A binder for this site has to cover nonpolar patches while accommodating the charged groups around them, most of which are acidic. The target is an Alteromonadaceae protein annotated as "twin-arginine translocation pathway signal", possibly a single domain of it, and the site spans helices and a long loop.

Target sequence: MERRALLKLIATATGAGLVCSPAMAVWEEQAPLTTVAQSGLSDATVALITELCETVLPRTDTPGAKDAGLPTFFIGMMREGYTAEQQKLMEAGFADVDARAKNQYGKLFVSLNNKQKTELASALDTEALAFNNGESTGWDGSDYEGLPHYFTLYKQLMIFGFFTSKVGGTQVLRHVDIPGDYRDIEYKKGDKAWMTVWPL

The binder is a nanobody, with this starting sequence: EVQLVESGGGLVQPGGSLRLSCAASGFVLEVHPMHWVRQAPGKGLEWIGRIDRLDNAKYAPSLKSLVTISRDNSKNTLYLQMNSLRAEDTATYYCVRETYTREDNRSKHWGQGTTVTVSS

Co-folded model of the target and the binder:
């Protein structure tokens, strides 16, 4: 896959100016060295990340995030490829996902059914788009810290990790038409796994 | 349900100091920019300041030297420290979660407020 095409896909799918992540600034097939065990994340957080990855890039008739080893890549790259501030935001975001799941459904995210997981992820994506576009309460909060919503960081890393994987890059993406006009991306229900998440 | 509960208001003498608290539930405070606003009796709303997700605060120019916004993420609690209090600081003080969609704007996630009275 061409690097420029992937970066355009990520920018389109997240609806924000591309965040300059070390992982996205360097187009390398370099696996992170940090293992899940070395990450310092609890088993509960690892399970949350795993289910969140699969919610965004589910298995269908094509491989999903778990099949591509995305959760392991995500965890390692989060530790190696992000600033301390970005990591802090991403980790607080995992707790926020569960707080939202408890508030809306009375359960942790991992205990939700697929419909509930998709609803929650879609709501986060909508919020992230609005946040990244500078929408606020109407008071002078237009100077945000130049850091996107935490879900945007997740989604950009997930897309990057999935479509640079052997599985995602060879078995999924080559069947995806990457349009020249990002605003015209509209996918039918039942398309490849990643595309069923983007219209959320 | 998202809730914000302010506390720490009361009667204080001019020149005194007071710290207000805002306990958040139903969401993680750390990932949301937060505001303090106040409303003096019979007056409109006045913005005090904003704290971003990296703990950088911005204040109304007239209050910049008198207030400090902070938070304790382990307690999911936002704070407003006020110093050198004056009679004109008498108001109901609210914490507000910054909203990102127009539907959220109608109901804005506000606390019930805590009343501060500065009087001899």
């Amino acid at each position: 896959m061409e690097r420029r095409a992937l970066l355009k896909l990520i920018a389109t799918a997240t609806g924000a100016g591309l965040v300059c992540s070390p992982a996205m600034a360097v187009w390398e097939e370099q696996a992170p060295l940090t293992t899940v065990a070395q990450s310092g994340l609890s088993d509960a957080t690892v399970a949350l990340i795993t289910e969140l990855c699969e919610t965004v890039l589910p298995r269908t008739d094509t491989p999903g995030a778990k099949d591509a080893g995305l959760p392991t890549f995500f965890i390692g790259m989060m530790r190696e490829g992000y600033t301390a501030e970005q990591q802090k935001l991403m980790e607080a975001g995992f707790a926020d996902v569960d707080a939202r799941a408890k508030n809306q459904y009375g359960k942790l995210f991992v205990s939700l059914n697929n419909k509930q997981k998709t609803e929650l992820a879609s709501a986060l994506d909508t919020e992230a788009l609005a946040f990244n576009n500078g929408e606020s309460t109407g008071w002078d909060g237009s100077d945000y810290e130049g850091l996107p919503h935490y879900f945007t960081l997740y989604k950009q890393l997930m897309i990057f990790g999935f479509f640079t994987s052997k599985v995602g890059g060879t078995q999924v993406l080559r069947h995806v038409d990457i349009p020249g006009d990002y605003r015209d991306i509209e996918y039918k229900k039942g398309d490849k796994a990643w595309m069923t998440v983007w219209p959320l | 349900e998202v809730q914000l509960v302010e506390s720490g208001g009361g009667l204080v003498q001019p020149g005194g100091s007071l710290r207000l608290s805002c306990a958040a539930s139903g969401f993680v405070l750390e990932v949301h920019p937060m505001h303090w606003v106040r409303q003096a009796p019979g007056k409109g709303l006045e913005w005090i300041g904003r704290i971003d997700r990296l703990d950088n605060a911005k204040y109304a120019p007239s209050l910049k030297s008198l207030v400090t916004i902070s938070r304790d993420n382990s307690k999911n609690t936002l704070y407003l420290q006020m110093n050198s209090l004056r009679a004109e600081d008498t108001a109901t003080y609210y914490c507000v979660r910054e909203t990102y969609t127009r539907e959220d704007n109608r109901s804005k996630h506000w606390g019930q407020g805590t009343t501060v009275t500065v009087s001899s």

Numbering runs sequentially along each chain and follows no antibody scheme. Every structure and binding outcome here is computed, and none is measured.

At the start, binder V28, E30 and V31 in CDR1 lie along a target helix. In CDR2, R53 and L54 meet target L147, while framework residues V37, W47 and W110 gather around target W139. Each design is built on the best one so far, the incumbent, and compared with it.

Is the K108Y variant predicted to strengthen or weaken binding? Neither; predicted binding stays about the same. This CDR3 lysine has no stable contact, and tyrosine only grazes target G138 and W139. Elsewhere some packing is lost and some gained, and the starting design remains the incumbent.

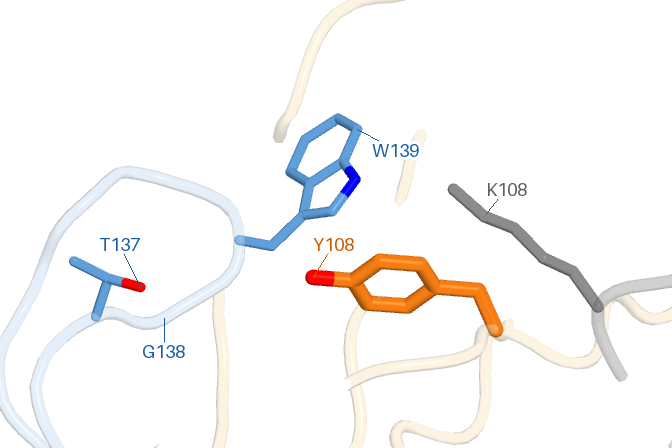
K108Y near target T137, G138 and W139, with the old side chain gray, the new one orange and target residues blue. Throughout, dashed lines are the polar contacts of just the one model drawn; only those that persist from model to model count as bonds in the text.

Is L54S likely to be harmful to binding? Yes, likely very harmful. Leucine rests against target E85 and L147, whereas the serine variant cannot be placed reliably. A small polar side chain probably cannot replace that nonpolar surface, and leucine stays.

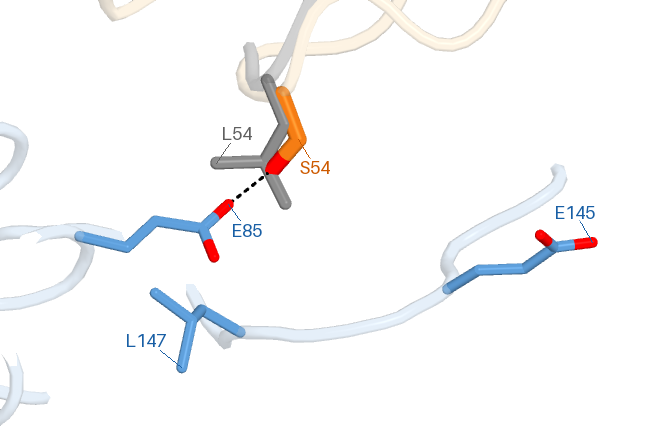
L54S with target E85, E145 and L147.

Does V28T strengthen binding? No, predicted binding gets much weaker. Valine sits against target A95 and D96, with a backbone hydrogen bond to D96. Threonine leaves the pose uncertain and is dropped. Since the two have similar shapes, the likely cost is a hydroxyl where a methyl group was packed.

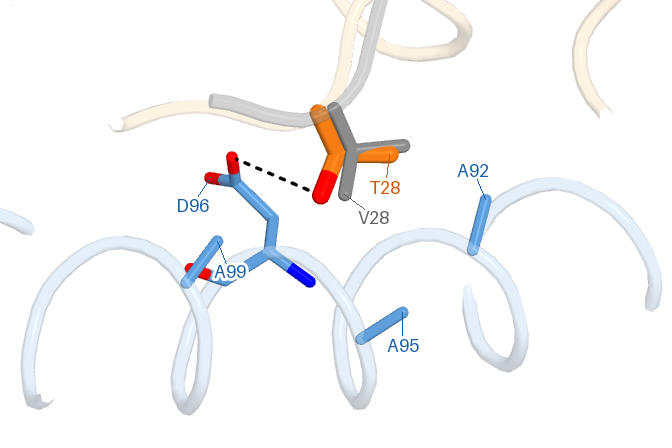
V28T with target A92, A95, D96 and A99.

Does the H32Y variant enhance binding? Yes, it is predicted to. The CDR1 histidine only skims target D96, R100 and E127. Tyrosine hydrogen-bonds to both R100 and E127 and lies against the latter, suggesting that its longer reach suits this charged pair. This design becomes the incumbent.

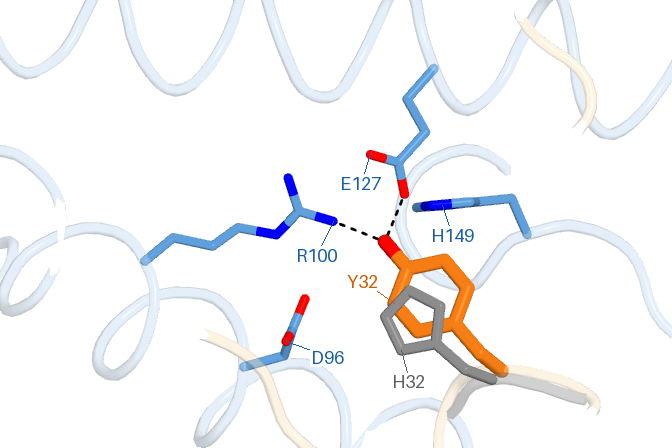
H32Y with target D96, R100, E127 and H149.

Is R53I predicted to strengthen or weaken binding? It is predicted to weaken it sharply. Arginine lies against target L89, F131, E145 and L147. It also makes a salt bridge and a backbone hydrogen bond with E145, and hydrogen-bonds to the target backbone at L147 and P148. Isoleucine yields no dependable pose, plausibly because its side chain offers neither charge nor hydrogen-bond donors. Arginine stays.

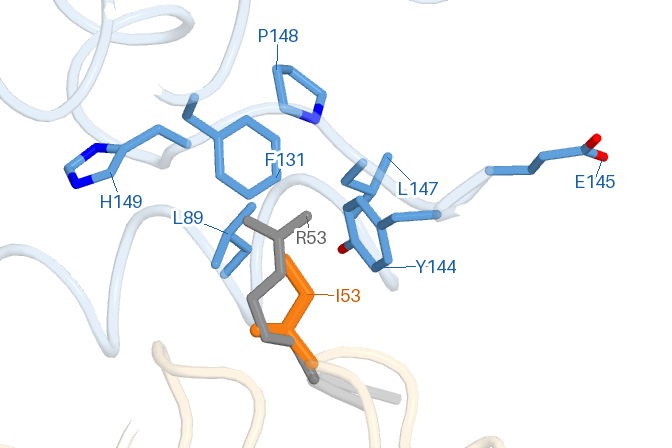
R53I with target L89, F131, E145, L147 and P148.

Is R53H likely to harm binding? Yes, it is likely harmful, and it is set aside. Histidine still touches target L89 and L147 and adds a hydrogen bond to Y144, but loses the F131 contact, the salt bridge and the backbone bonds. It appears to be only a partial substitute.

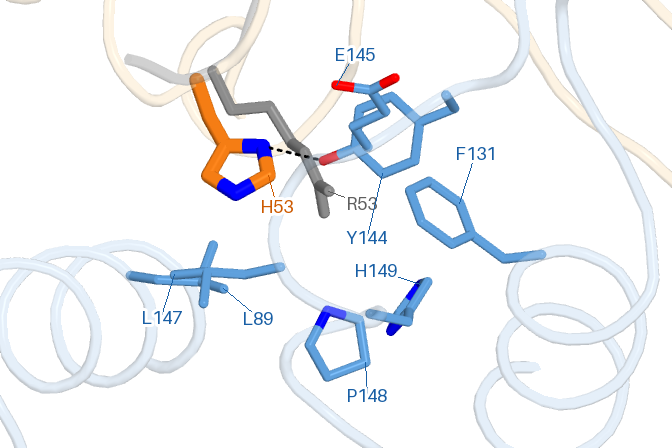
R53H with target L89, F131, Y144, E145 and L147.

Do V31Y, R53H and K58N together strengthen binding? No, modelled binding gets much weaker, and the incumbent stands. V31 normally nestles among target L89, A92, D96 and Y150, while K58 merely brushes target D140. The variant has no trustworthy pose. R53H is already unfavorable alone, and tyrosine may crowd the valine's niche, but its effect cannot be separated from that of K58N.

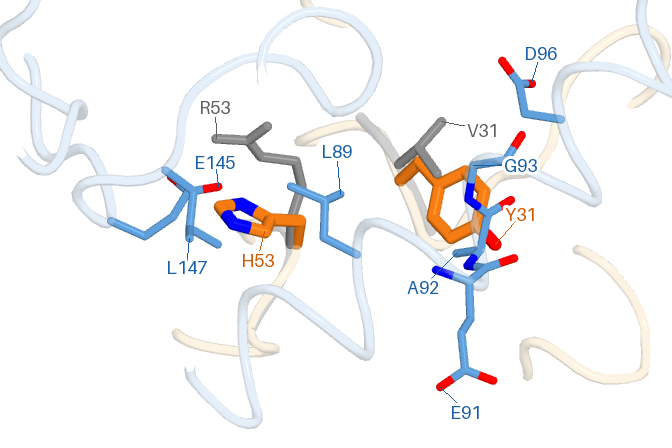
V31Y and R53H laid onto the earlier design's pose, with target L89, A92, D96, E145 and L147.

Does L54Y enhance binding? No, it greatly reduces predicted binding and is rejected. Tyrosine keeps leucine's contacts with target E85 and L147 but loses the one with E145. That small change does not explain so large a drop, although the failure of serine too suggests a need for leucine's size and shape.

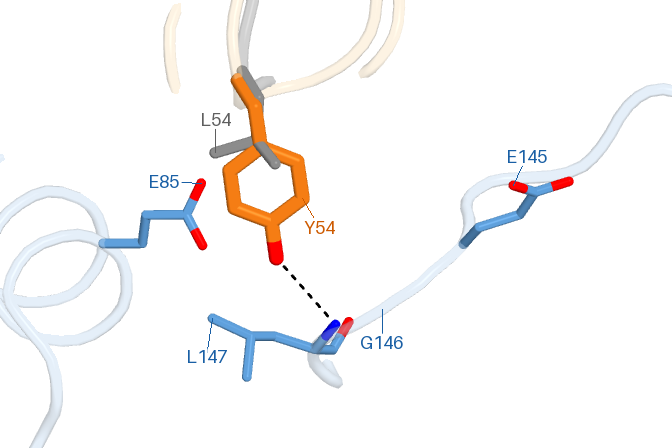
L54Y with target E85, E145, G146 and L147.

Is G26E predicted to strengthen or weaken binding? Neither, so glycine stays. This CDR1 position lies at the fringe of target A99, R100 and N103. Glutamate settles against N103, and binder Y32 gains a hydrogen bond to target H149, yet the added contacts bring no clear benefit.

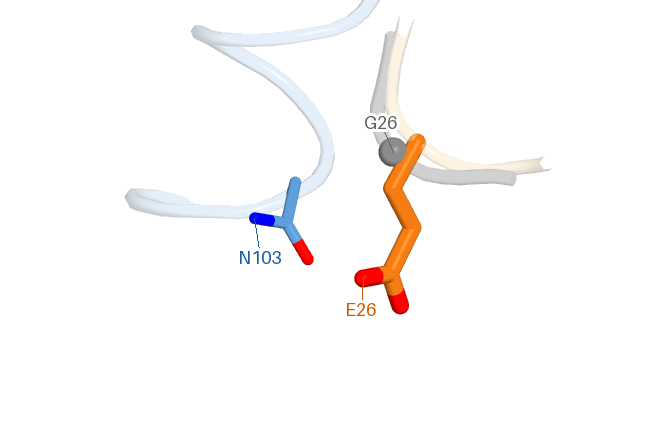
G26E with target N103.

Is R53G likely to be harmful to binding? Yes, likely severely so, and it is discarded. Glycine gives up the arginine's whole network and only grazes target K88. Among the replacements tried, histidine costs least, which suggests that both packing and polar bonding matter here.

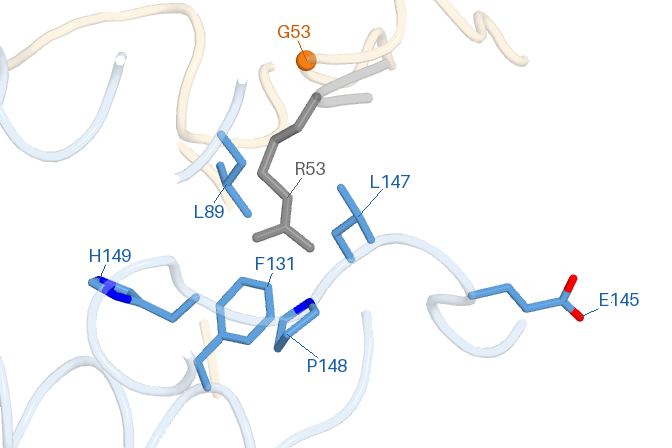
R53G with target L89, F131, E145, L147 and P148.

Do V28A, P33K and Y100F together strengthen binding? No, computed binding stays about the same, and none is kept. Alanine preserves valine's contacts with target A95 and D96, consistent with polarity being threonine's problem. Lysine trades proline's packing against target F131 for glancing contact with S142, D143 and E145. In CDR3, phenylalanine holds target F131 but loses A130 and E135. Individual gains and losses could be cancelling.

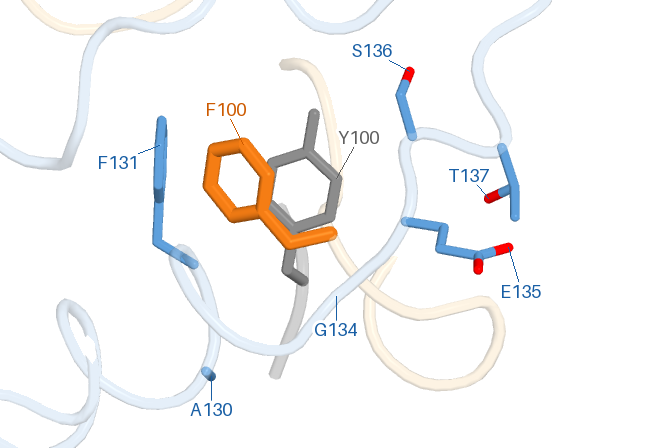
Y100F with target A130, F131 and E135.

Does combining E30D, Y32F and T101S enhance binding? No, it reduces predicted binding, so the incumbent remains. The shorter aspartate loses the salt bridge to target K88. Phenylalanine still touches target E127 but lacks the hydroxyl to bond with it or R100. Serine lightly meets target A130, E135 and T137, where threonine had no lasting contact. The lost polar bonds are a plausible cause, though no substitution is isolated.

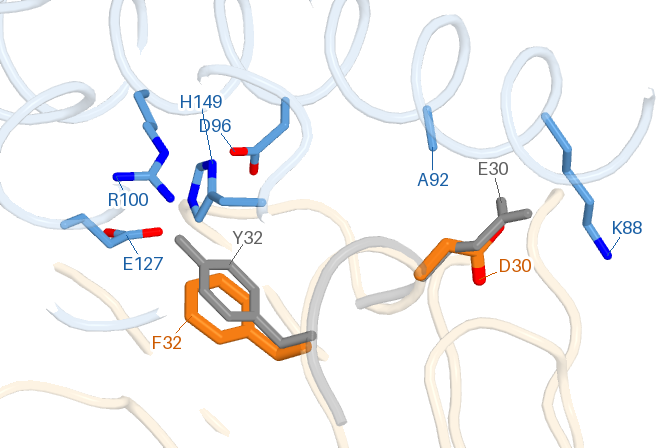
Y32F and E30D with target K88, A92, R100 and E127.

Is E98D predicted to strengthen or weaken binding? It is predicted to strengthen it. Shortening this CDR3 acid moves its hydrogen bond from target S136 to Y144, and binder R50 and Y100 now also rest against Y144, though Y100 leaves target A130. A closer fit around that ring may explain the gain. E98D joins H32Y in the incumbent.

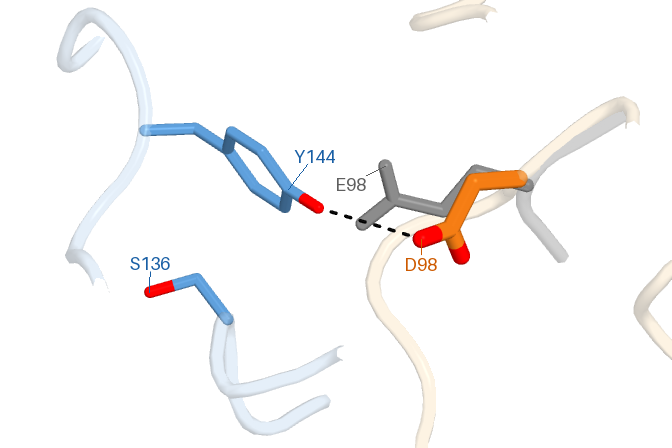
E98D with target S136 and Y144.

Is N105P likely to harm binding? No, it is likely neutral. The CDR3 asparagine has no persistent partner, and proline just skims target W139, while binder R50 loses its contact with target Y144. The position seems peripheral, and the incumbent is unchanged.

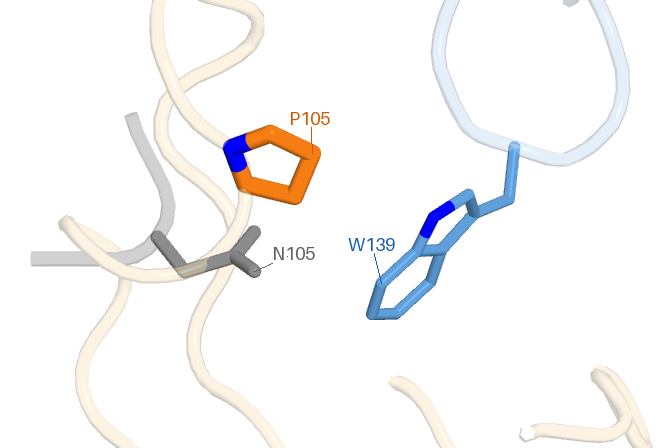
N105P with target W139.

Does E30G strengthen binding? No, expected binding stays about the same, and glutamate is retained. Glycine loses the salt bridge to target K88 and the packing against K88 and A92, scarcely reaching L89. A new salt bridge from binder K58 to target D140 may compensate, or the original may contribute little.

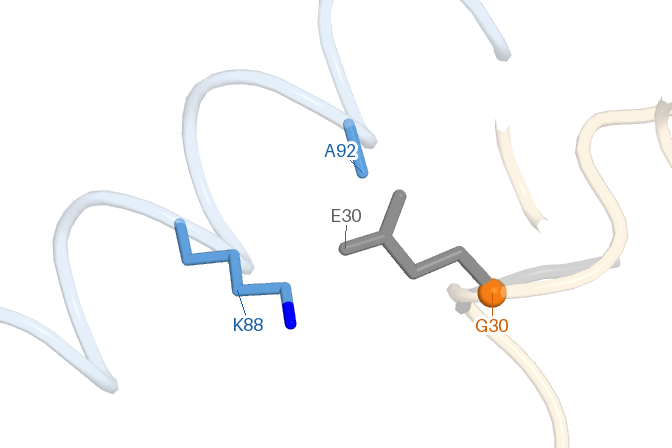
E30G with target K88 and A92.

Does the variant with R50N, D52N and N105P enhance binding? Yes, it enhances predicted binding, and all three are carried forward. In CDR2, N50 keeps arginine's hydrogen bond to target S142 but loses its salt bridge to D140 and its contact with Y144. N52 still lies against target E145, now without aspartate's like charge. Position 105 has no firm contact before or after. Relief of repulsion is a reasonable explanation, and N105P alone is neutral, but no single substitution can take the credit.

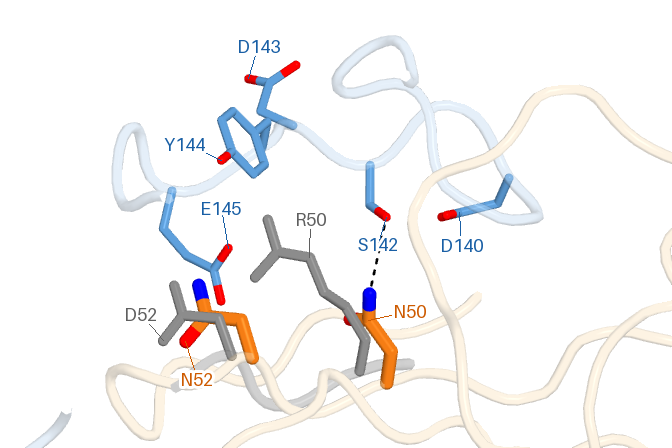
R50N and D52N with target D140, S142, Y144 and E145.

The best design overall carries H32Y, R50N, D52N, E98D and N105P. It is predicted to bind far better than the start, with moderate confidence in the modelled interface.

Its sequence is: EVQLVESGGGLVQPGGSLRLSCAASGFVLEVYPMHWVRQAPGKGLEWIGNINRLDNAKYAPSLKSLVTISRDNSKNTLYLQMNSLRAEDTATYYCVRDTYTREDPRSKHWGQGTTVTVSS

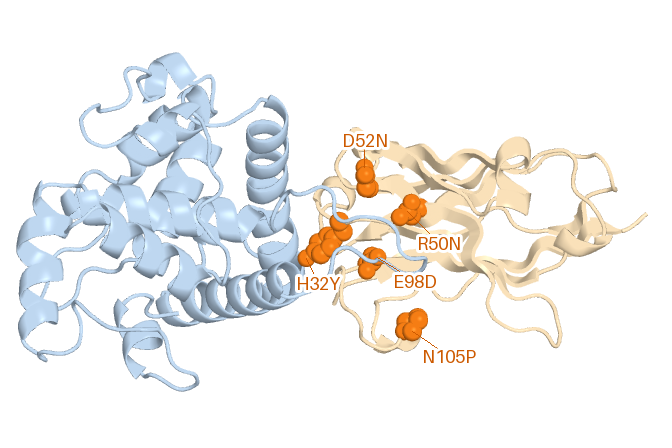
The final complex, with the target pale blue, the binder pale orange and the side chains that differ from the start as orange spheres.

The predictions favor a binder anchored by arginine at 53, which combines packing with bonds to target E145 and the nearby backbone, and by leucine at 54. Along the helices, they favor a small nonpolar residue at binder position 28 and a tyrosine at 32 that reaches target R100 and E127, with valine retained at 31. At the target loop, they favor aspartate at binder position 98 and, as tested together with P105, neutral asparagines at 50 and 52. Nonpolar framework residues surround target W139 in both the starting and final models, though they are never varied.

Binder positions 26, 30, 105 and 108 tolerate the single substitutions tried. The predictions argue against replacing R53, putting a hydroxyl at 28, or using a small polar or bulky aromatic residue at 54. More tentatively, they disfavor enlarging V31, removing the hydroxyl of Y32, or placing an acid beside target E145.